# A helical minibinder against a response regulator from Cyclobacteriaceae

A tyrosine at the start of a helix is the landmark of this site on a Cyclobacteriaceae response regulator. Two aspartates flank it, a proline-bearing loop precedes it, and a second helix runs alongside. All structures and outcomes here come from calculation, and none has been measured.

Target sequence: MSLPKKILVGEDSSIIINLTKNVLAFENYEMTAARNGKQVLEKLENEDFDLILMDISMPVLDGIACTKLIREMKDEKKSSIPIIAISGNIHNMTHEDFRKAGFDDFIQKPLDYDRVLATVKKFLN

Starting binder: DHEEEEDEEEEEIEKLIKKANGLFDLLIEVRNGPISDIEDLKKIAKELEELIKEVEEYEDNEEMKEMLEQLKFQYGKLKERIKKKEEKQ

Computed backbone of the complex, before any changes:
């Protein structure tokens, strides 16, 4: 039997956390929330995850800086995890900028439930 | 000297966030199928419209601005769903 896929969500907005939780639960994905980039790194050190949804505008350690640190981890399983950016204000960043930062894809806010599920499934299946 | 005024604004913002989360939970049930009756959809749309007006008063707050954009998006999706149901008459 396969275990449920585990998704780490780096996001400080209670609205986005709740939306994402309910959307992901429909597909029986397990979600863990981290409210800043430092918490993302801490949870990643202590647990295994199959995918990260990373808001780039987080306090303490932003999602771009956090992603670069993850890509530099020596544990290849963790440094190669799919990371999908979530952004409400990325009009100044190209797809190349996201790729160079270490993101595999992005989702623009406001969140479309269908877009979130389709993007996550692309990297988990 | 105006600490009480800030506390009251924070309490109102928390109330608005709770209302928004409640409506977003209902909208998941609309998307997934349990809630499909057109009168229920219209009631949710009216609640969304009223909440949007309340949240607009706080759009200088970054979290409220983000919530407002999400509310407007969901309202638009719900209105499209209602229109499609009415056209199947």
């Amino acid at each position: 039997m396969s275990l449920p896929k585990k998704i780490l969500v780096g996001e400080d907005s209670s609205i986005i956390i709740n939306l994402t939780k309910n959307v992901l639960a429909f597909e029986n994905y397990e979600m863990t929330a981290a409210r800043n980039g430092k918490q993302v790194l801490e949870k990643l050190e202590n647990e295994d995850f199959d995918l990260i949804l990373m808001d780039i505008s987080m306090p303490v350690l932003d999602g771009i800086a956090c992603t670069k640190l993850i890509r530099e981890m020596k544990d290849e399983k963790k440094s190669s995890i799919p990371i999908i950016a979530i952004s409400g204000n990325i009009h100044n960043m190209t797809h190349e900028d996201f790729r160079k930062a270490g993101f595999d894809d992005f989702i623009q806010k406001p969140l479309d439930y269908d877009r979130v599920l389709a993007t996550v499934k692309k990297f988990l299946n | 000297d105006h600490e009480e005024e800030e506390d009251e604004e924070e309490e109102e913002i928390e109330k608005l966030i709770k209302k928004a989360n409640g409506l977003f939970d209902l909208l998941i049930e609309v998307r997934n199928g349990p809630i499909s009756d057109i009168e229920d959809l219209k009631k949710i749309a009216k609640e969304l419209e009223e909440l949007i007006k309340e949240v607009e008063e706080y759009e200088d707050n970054e979290e409220m601005k983000e919530m407002l954009e999400q509310l407007k998006f969901q309202y638009g999706k719900l209105k499209e769903r209602i229109k499609k149901k009415e056209e199947k008459q």

The binder presents helices 1 and 3 to that tyrosine, Y113, and to the target helix spanning S14 to F26. Each variant is built on the incumbent, the best design so far, and compared with it. Replacements always refer to the binder.

## Across the two contact helices

F24T/R31F/E69D has lower predicted affinity than the starting design. Binder F24 lies against target I15 and L19, whereas the smaller threonine reaches only L19. Position 31 gives up both its packing on target Y113 and its salt bridge to D114, and position 69 only grazes target P110 either way. Either loss could account for the result.

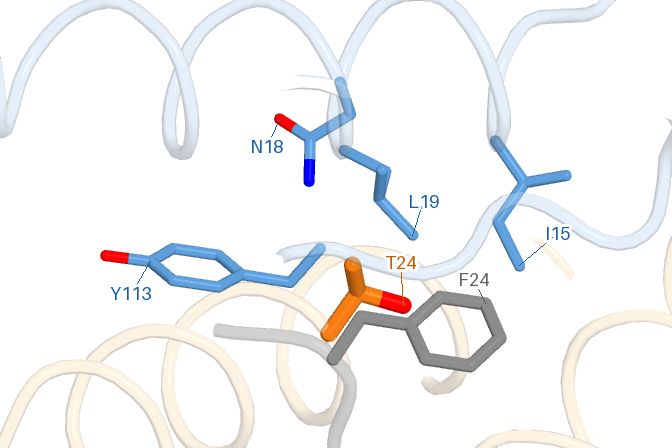
F24T beside target I15, L19 and Y113, with the old side chain gray, the new one orange and target residues blue. Each close-up shows one of several predicted models, with close polar atoms joined by dashes; the text counts only contacts that most of the models share.

D25I/E66I/E69D ranks better and becomes the incumbent. At binder position 25, hydrogen bonds to target N18 and N22 give way to packing on N22. Binder E66 has a hydrogen bond to target S13 and a salt bridge to K109, but also sits near the like charge of E11; isoleucine instead packs on target I16. Binder I28 adds contacts with target V23 and F26, although N21 and F24 each lose one. Avoiding repulsion and the cost of burying carboxylates is a plausible explanation, but no single replacement can take the credit.

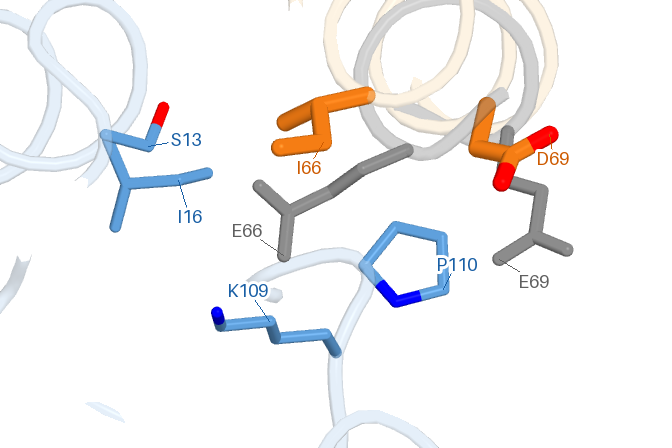
E66I and E69D with target S13, I16, K109 and P110.

## The target's aspartates and their neighbors

The calculation disfavors N32I/I66V/F73Y. Binder I32 settles on target F26, and V66 touches both I15 and I16, so neither looks obviously harmful. The new hydroxyl at 73 hydrogen-bonds to target D112, but the ring leaves L111 and binder K77 loses its salt bridge to D112. That seems a poor exchange.

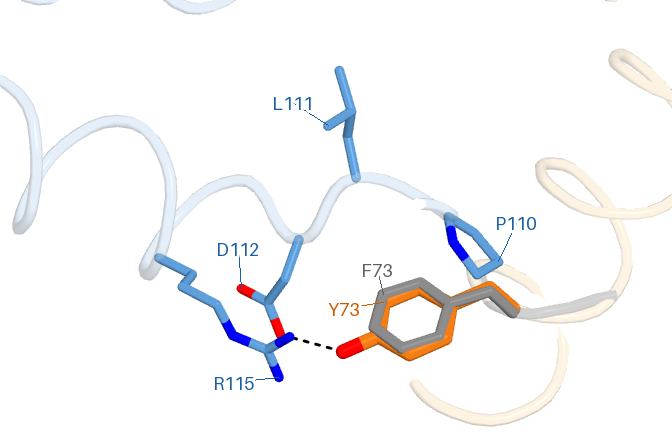
F73Y beside target P110, L111, D112 and R115.

E29K/M64F/K77I also ranks worse. Binder positions 29 and 64 lose only glancing contacts, with target F26 and I15 respectively. The likelier cost is at 77, where isoleucine cannot replace the lysine's salt bridge to target D112 and finds no other partner.

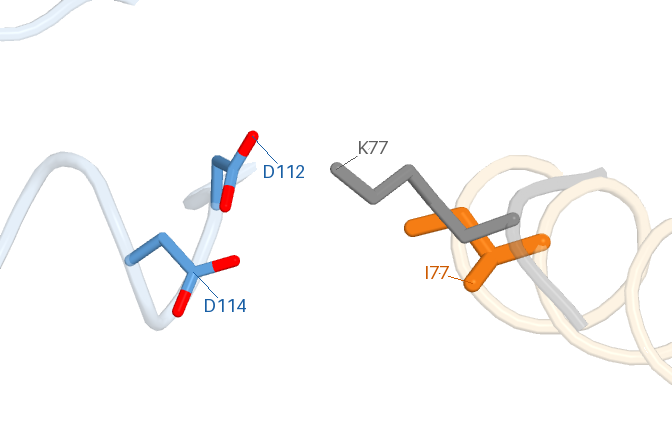
K77I near target D112 and D114.

With A20G/R31F/N32K, predicted affinity is higher, and all three replacements join the incumbent. Binder F31 packs on target Y113 but surrenders the arginine's salt bridge to D114. K32 takes over that pairing and lays its long side chain against target F26 and L117, where asparagine only brushed F26. Position 20 makes no lasting contact with either residue in place. R31F was also in the first variant, so it may be tolerable here because a neighbor now supplies the charge.

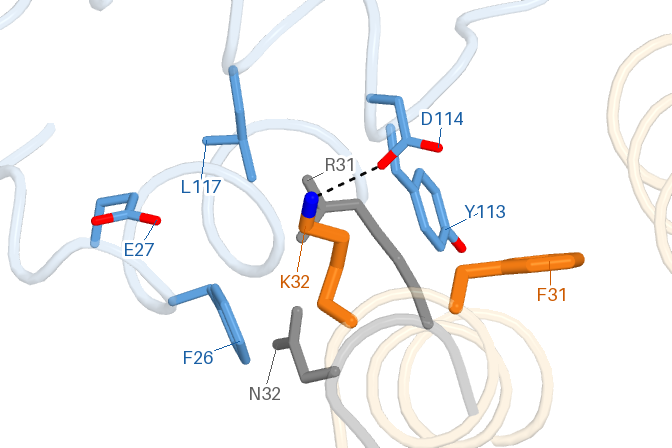
R31F and N32K with target F26, Y113, D114 and L117.

## Helix 3 and the target loops

E63Q/Q70A/F73I ranks far worse. No reliable pose emerges, so only the incumbent's contacts can be read. Binder E63 hydrogen-bonds to target S13 and S14, including the S14 backbone. Q70 packs on target L19, P110 and L111 and hydrogen-bonds to the L111 backbone, while F73 covers P110 through D112. Disturbing three such anchors together is probably too much.

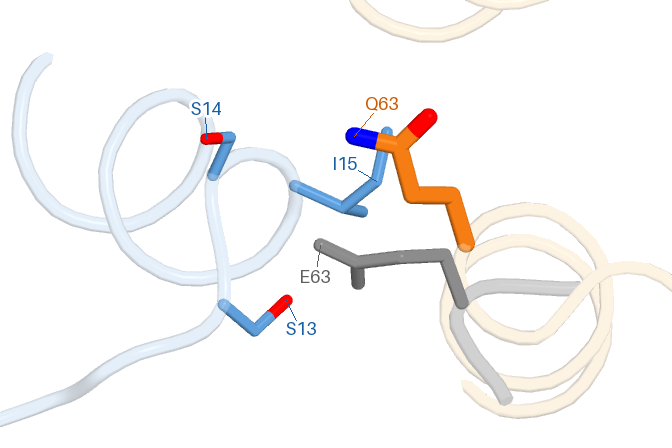
E63Q beside target S13, S14 and I15.

## Helix 1 between target N22 and Y113

Predicted affinity is lower for K15R/L27W/I28L. Binder position 15 stays out of contact, W27 packs on target Y113 where leucine only grazed it, and L28 keeps the isoleucine's partners, target N22, V23, F26 and Y113. However, binder F24 loses its backbone hydrogen bond to Y113, and K32 leaves target D114 and L117. The bulky tryptophan may be shifting the helix.

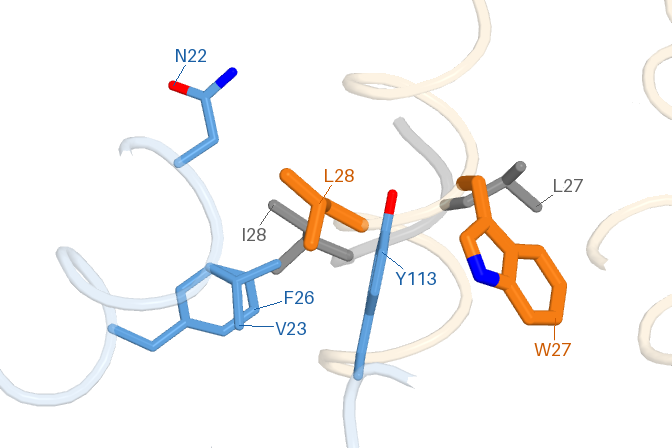
I28L and L27W against target N22, V23, F26 and Y113.

I28L/E29K/I38L ranks about level with the incumbent, which stays. Binder L28 now reaches only target F26 and Y113, and K77 loses a salt bridge that it makes to target D114 in the incumbent. Positions 29 and 38 have no stable contact before or after. The contacts do not explain why these losses cost so little.

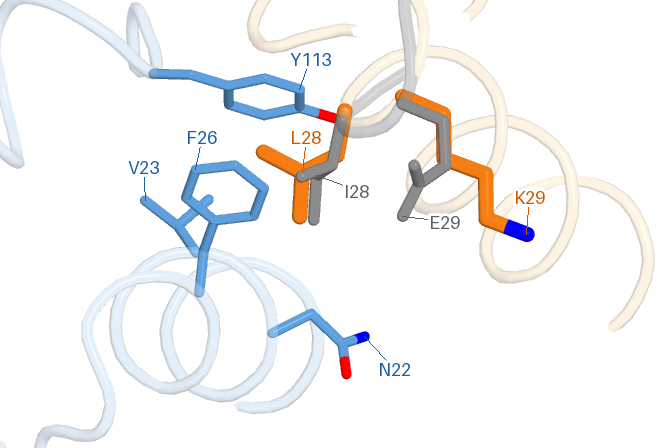
I28L and E29K near target N22, V23, F26 and Y113.

I17A/I28L/L41M likewise leaves predicted affinity essentially unchanged and is not kept. Binder A17 largely withdraws from target I15, L28 misses V23, and position 41 remains away from the interface. The bridge from binder K77 to target D114 again disappears. Leucine thus seems acceptable at 28, which points toward L27W as the trouble in the K15R/L27W/I28L variant.

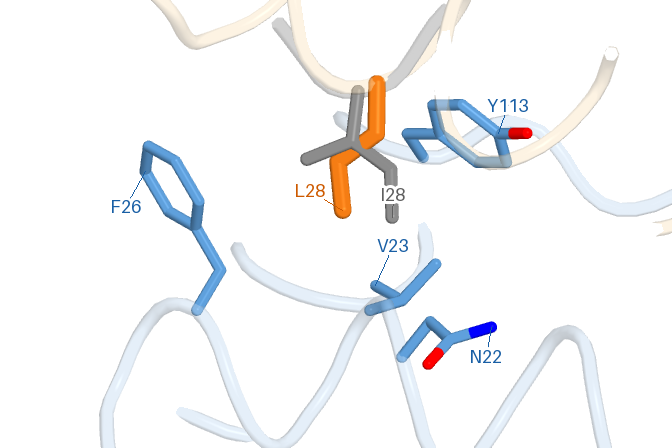
I28L among target N22, V23, F26 and Y113.

I28A/F31L/F73Y is disfavored by the calculation. Binder A28 loses target N22 and V23, L31 still packs on Y113, and Y73 again trades L111 for a hydrogen bond to D112. Binder K32 and K77 both release target D114, and K32 also leaves L117. Smaller side chains may seat helix 1 less well, though the tyrosine could share the blame.

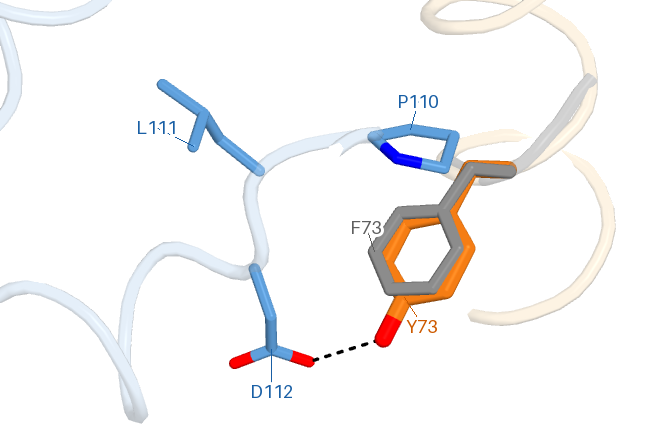
F73Y with target P110, L111 and D112.

I25H/L27Q/I28V ranks worse. Binder H25 scarcely reaches target N22, on which isoleucine packed, and V28 loses V23 and F26. Q27 gains packing on target Y113, apparently without making up the difference. Together with the alanine variant, this suggests that position 28 needs a side chain as large as leucine or isoleucine.

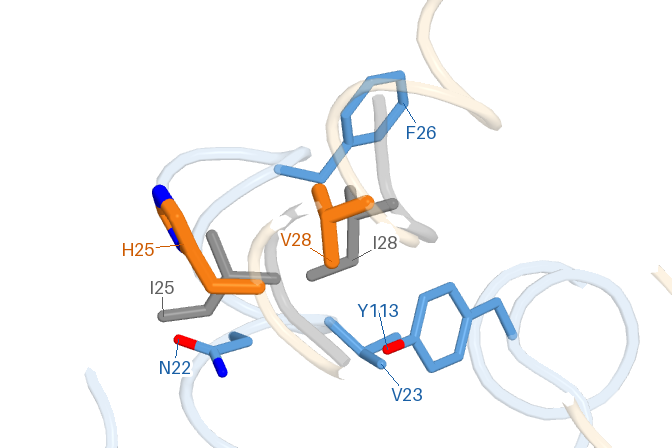
I28V and I25H facing target N22, V23, F26 and Y113.

## Around target L19 and the ends of the site

Predicted affinity is much lower with F24S/I66Y/K77S. Binder S24 hydrogen-bonds to target Y113 but abandons L19, and S77 loses the salt bridges to D112 and D114. Y66 keeps target I15 and I16 and adds K109, yet nearby binder E63 loses its hydrogen bond to S13, perhaps through crowding. A new hydrogen bond from binder N21 to target N22 appears to be little compensation.

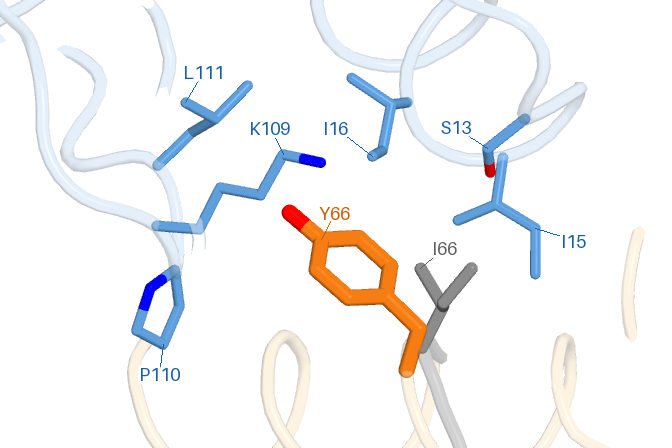
I66Y with target S13, I15, I16 and K109.

The calculation disfavors F24M/K32R/E63Q. Binder M24 preserves the phenylalanine's contacts, and R32 keeps the lysine's while adding a salt bridge to target E27. The visible loss is at 63, where glutamine makes none of the hydrogen bonds to target S13 and S14 and only brushes I15. A carboxylate is a stronger acceptor than an amide, which probably matters at the start of a helix, where backbone NH groups are exposed.

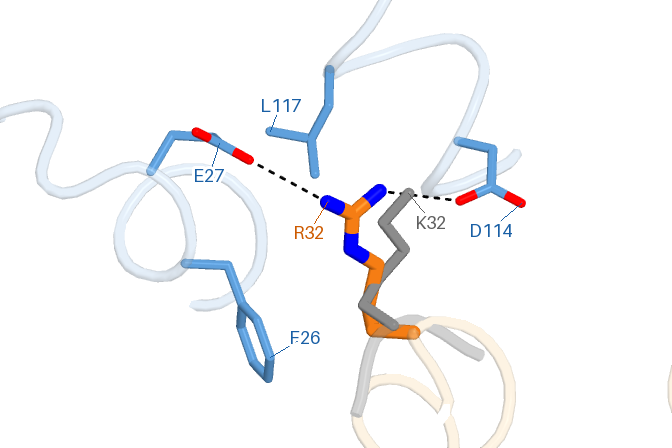
K32R near target F26, E27, D114 and L117.

N21T/L27I/K32M ranks below the incumbent. Binder T21 loses target N18, while I27 packs on Y113 and F31 moves off it. M32 covers target F26, Y113 and L117 but cannot pair with D114, and binder K77 loses that aspartate too. Although binder Q74 gains a hydrogen bond to the target L111 backbone, the result suggests that packing alone does not replace the lysine at 32.

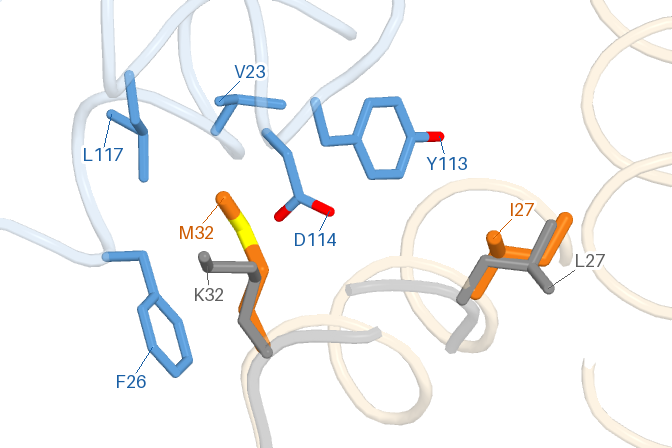
K32M and L27I with target F26, Y113, D114 and L117.

I66L/D69S/F73I is strongly disfavored, with no dependable model of the complex. In the incumbent, binder I66 packs on target I15 and I16, D69 grazes P110, and F73 spans P110 through D112. Both variants containing F73I lack a credible pose, which casts suspicion on removing the ring, though that replacement is never tested alone.

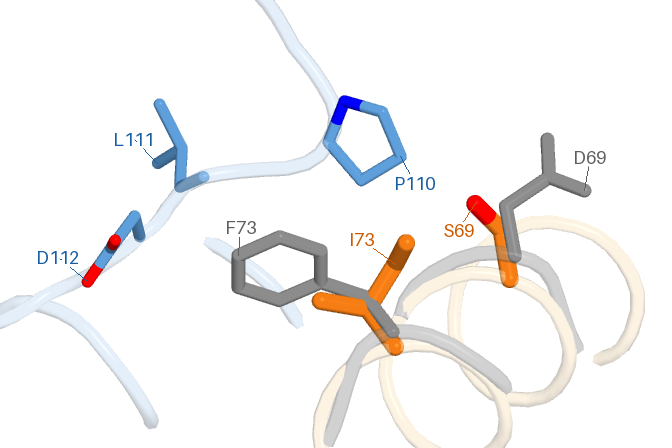
F73I and D69S beside target P110, L111 and D112.

For N21Q/I25L/M67Y, predicted affinity is far lower. Binder Q21 only skims target N18 and N22, while L25 retains N22 and Y67 retains I15. Elsewhere, binder F24 and F31 lose their contacts with target Y113 and I28 leaves N22, as new contacts form with target F26, E27 and D114. The larger residue at 67 may displace the binder, but the contacts do not clearly explain so large a drop.

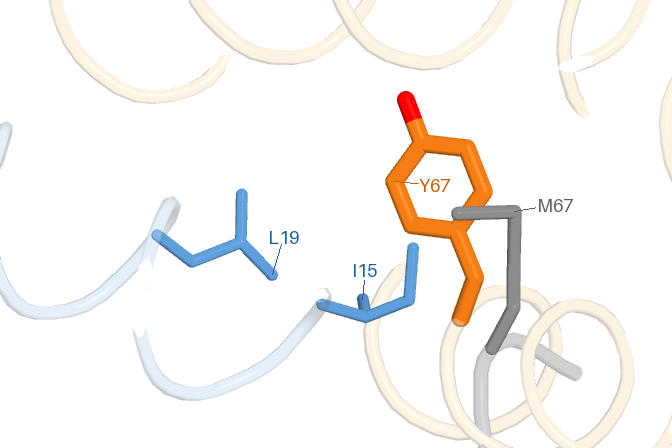
M67Y beside target I15 and L19.

## What the target asks of a binder

The best design carries A20G/D25I/R31F/N32K/E66I/E69D. It ranks above the start, and its interface is modelled with confidence.

Final binder: DHEEEEDEEEEEIEKLIKKGNGLFILLIEVFKGPISDIEDLKKIAKELEELIKEVEEYEDNEEMKIMLDQLKFQYGKLKERIKKKEEKQ

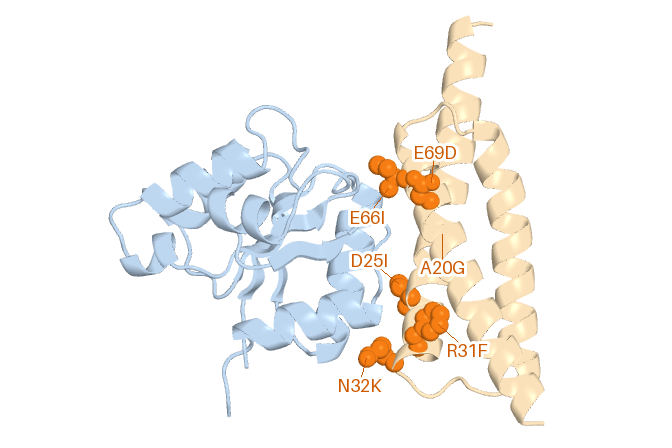
The final complex, with the target pale blue, the binder pale orange and side chains that differ from the start shown as orange spheres.

Because replacements always come in groups, preferences at individual positions are inferences. The predictions favor a hydrophobic center: binder F24 on target L19, I25 on N22, isoleucine or leucine at 28 against F26 and Y113, F31 on Y113, and I66 on I15 and I16. Phenylalanine at 73 is preferred over the loop at target P110 and L111.

Around this center, they favor specific polar partners: binder E63 for target S13 and S14, Q70 for the L111 backbone, and lysines at 32 and 77 for D114 and D112. They disfavor variants that neutralize 63, 32 or 77, put small residues at 24 or 28, place tyrosine or isoleucine at 73, or introduce bulky aromatics at 27, 66 or 67.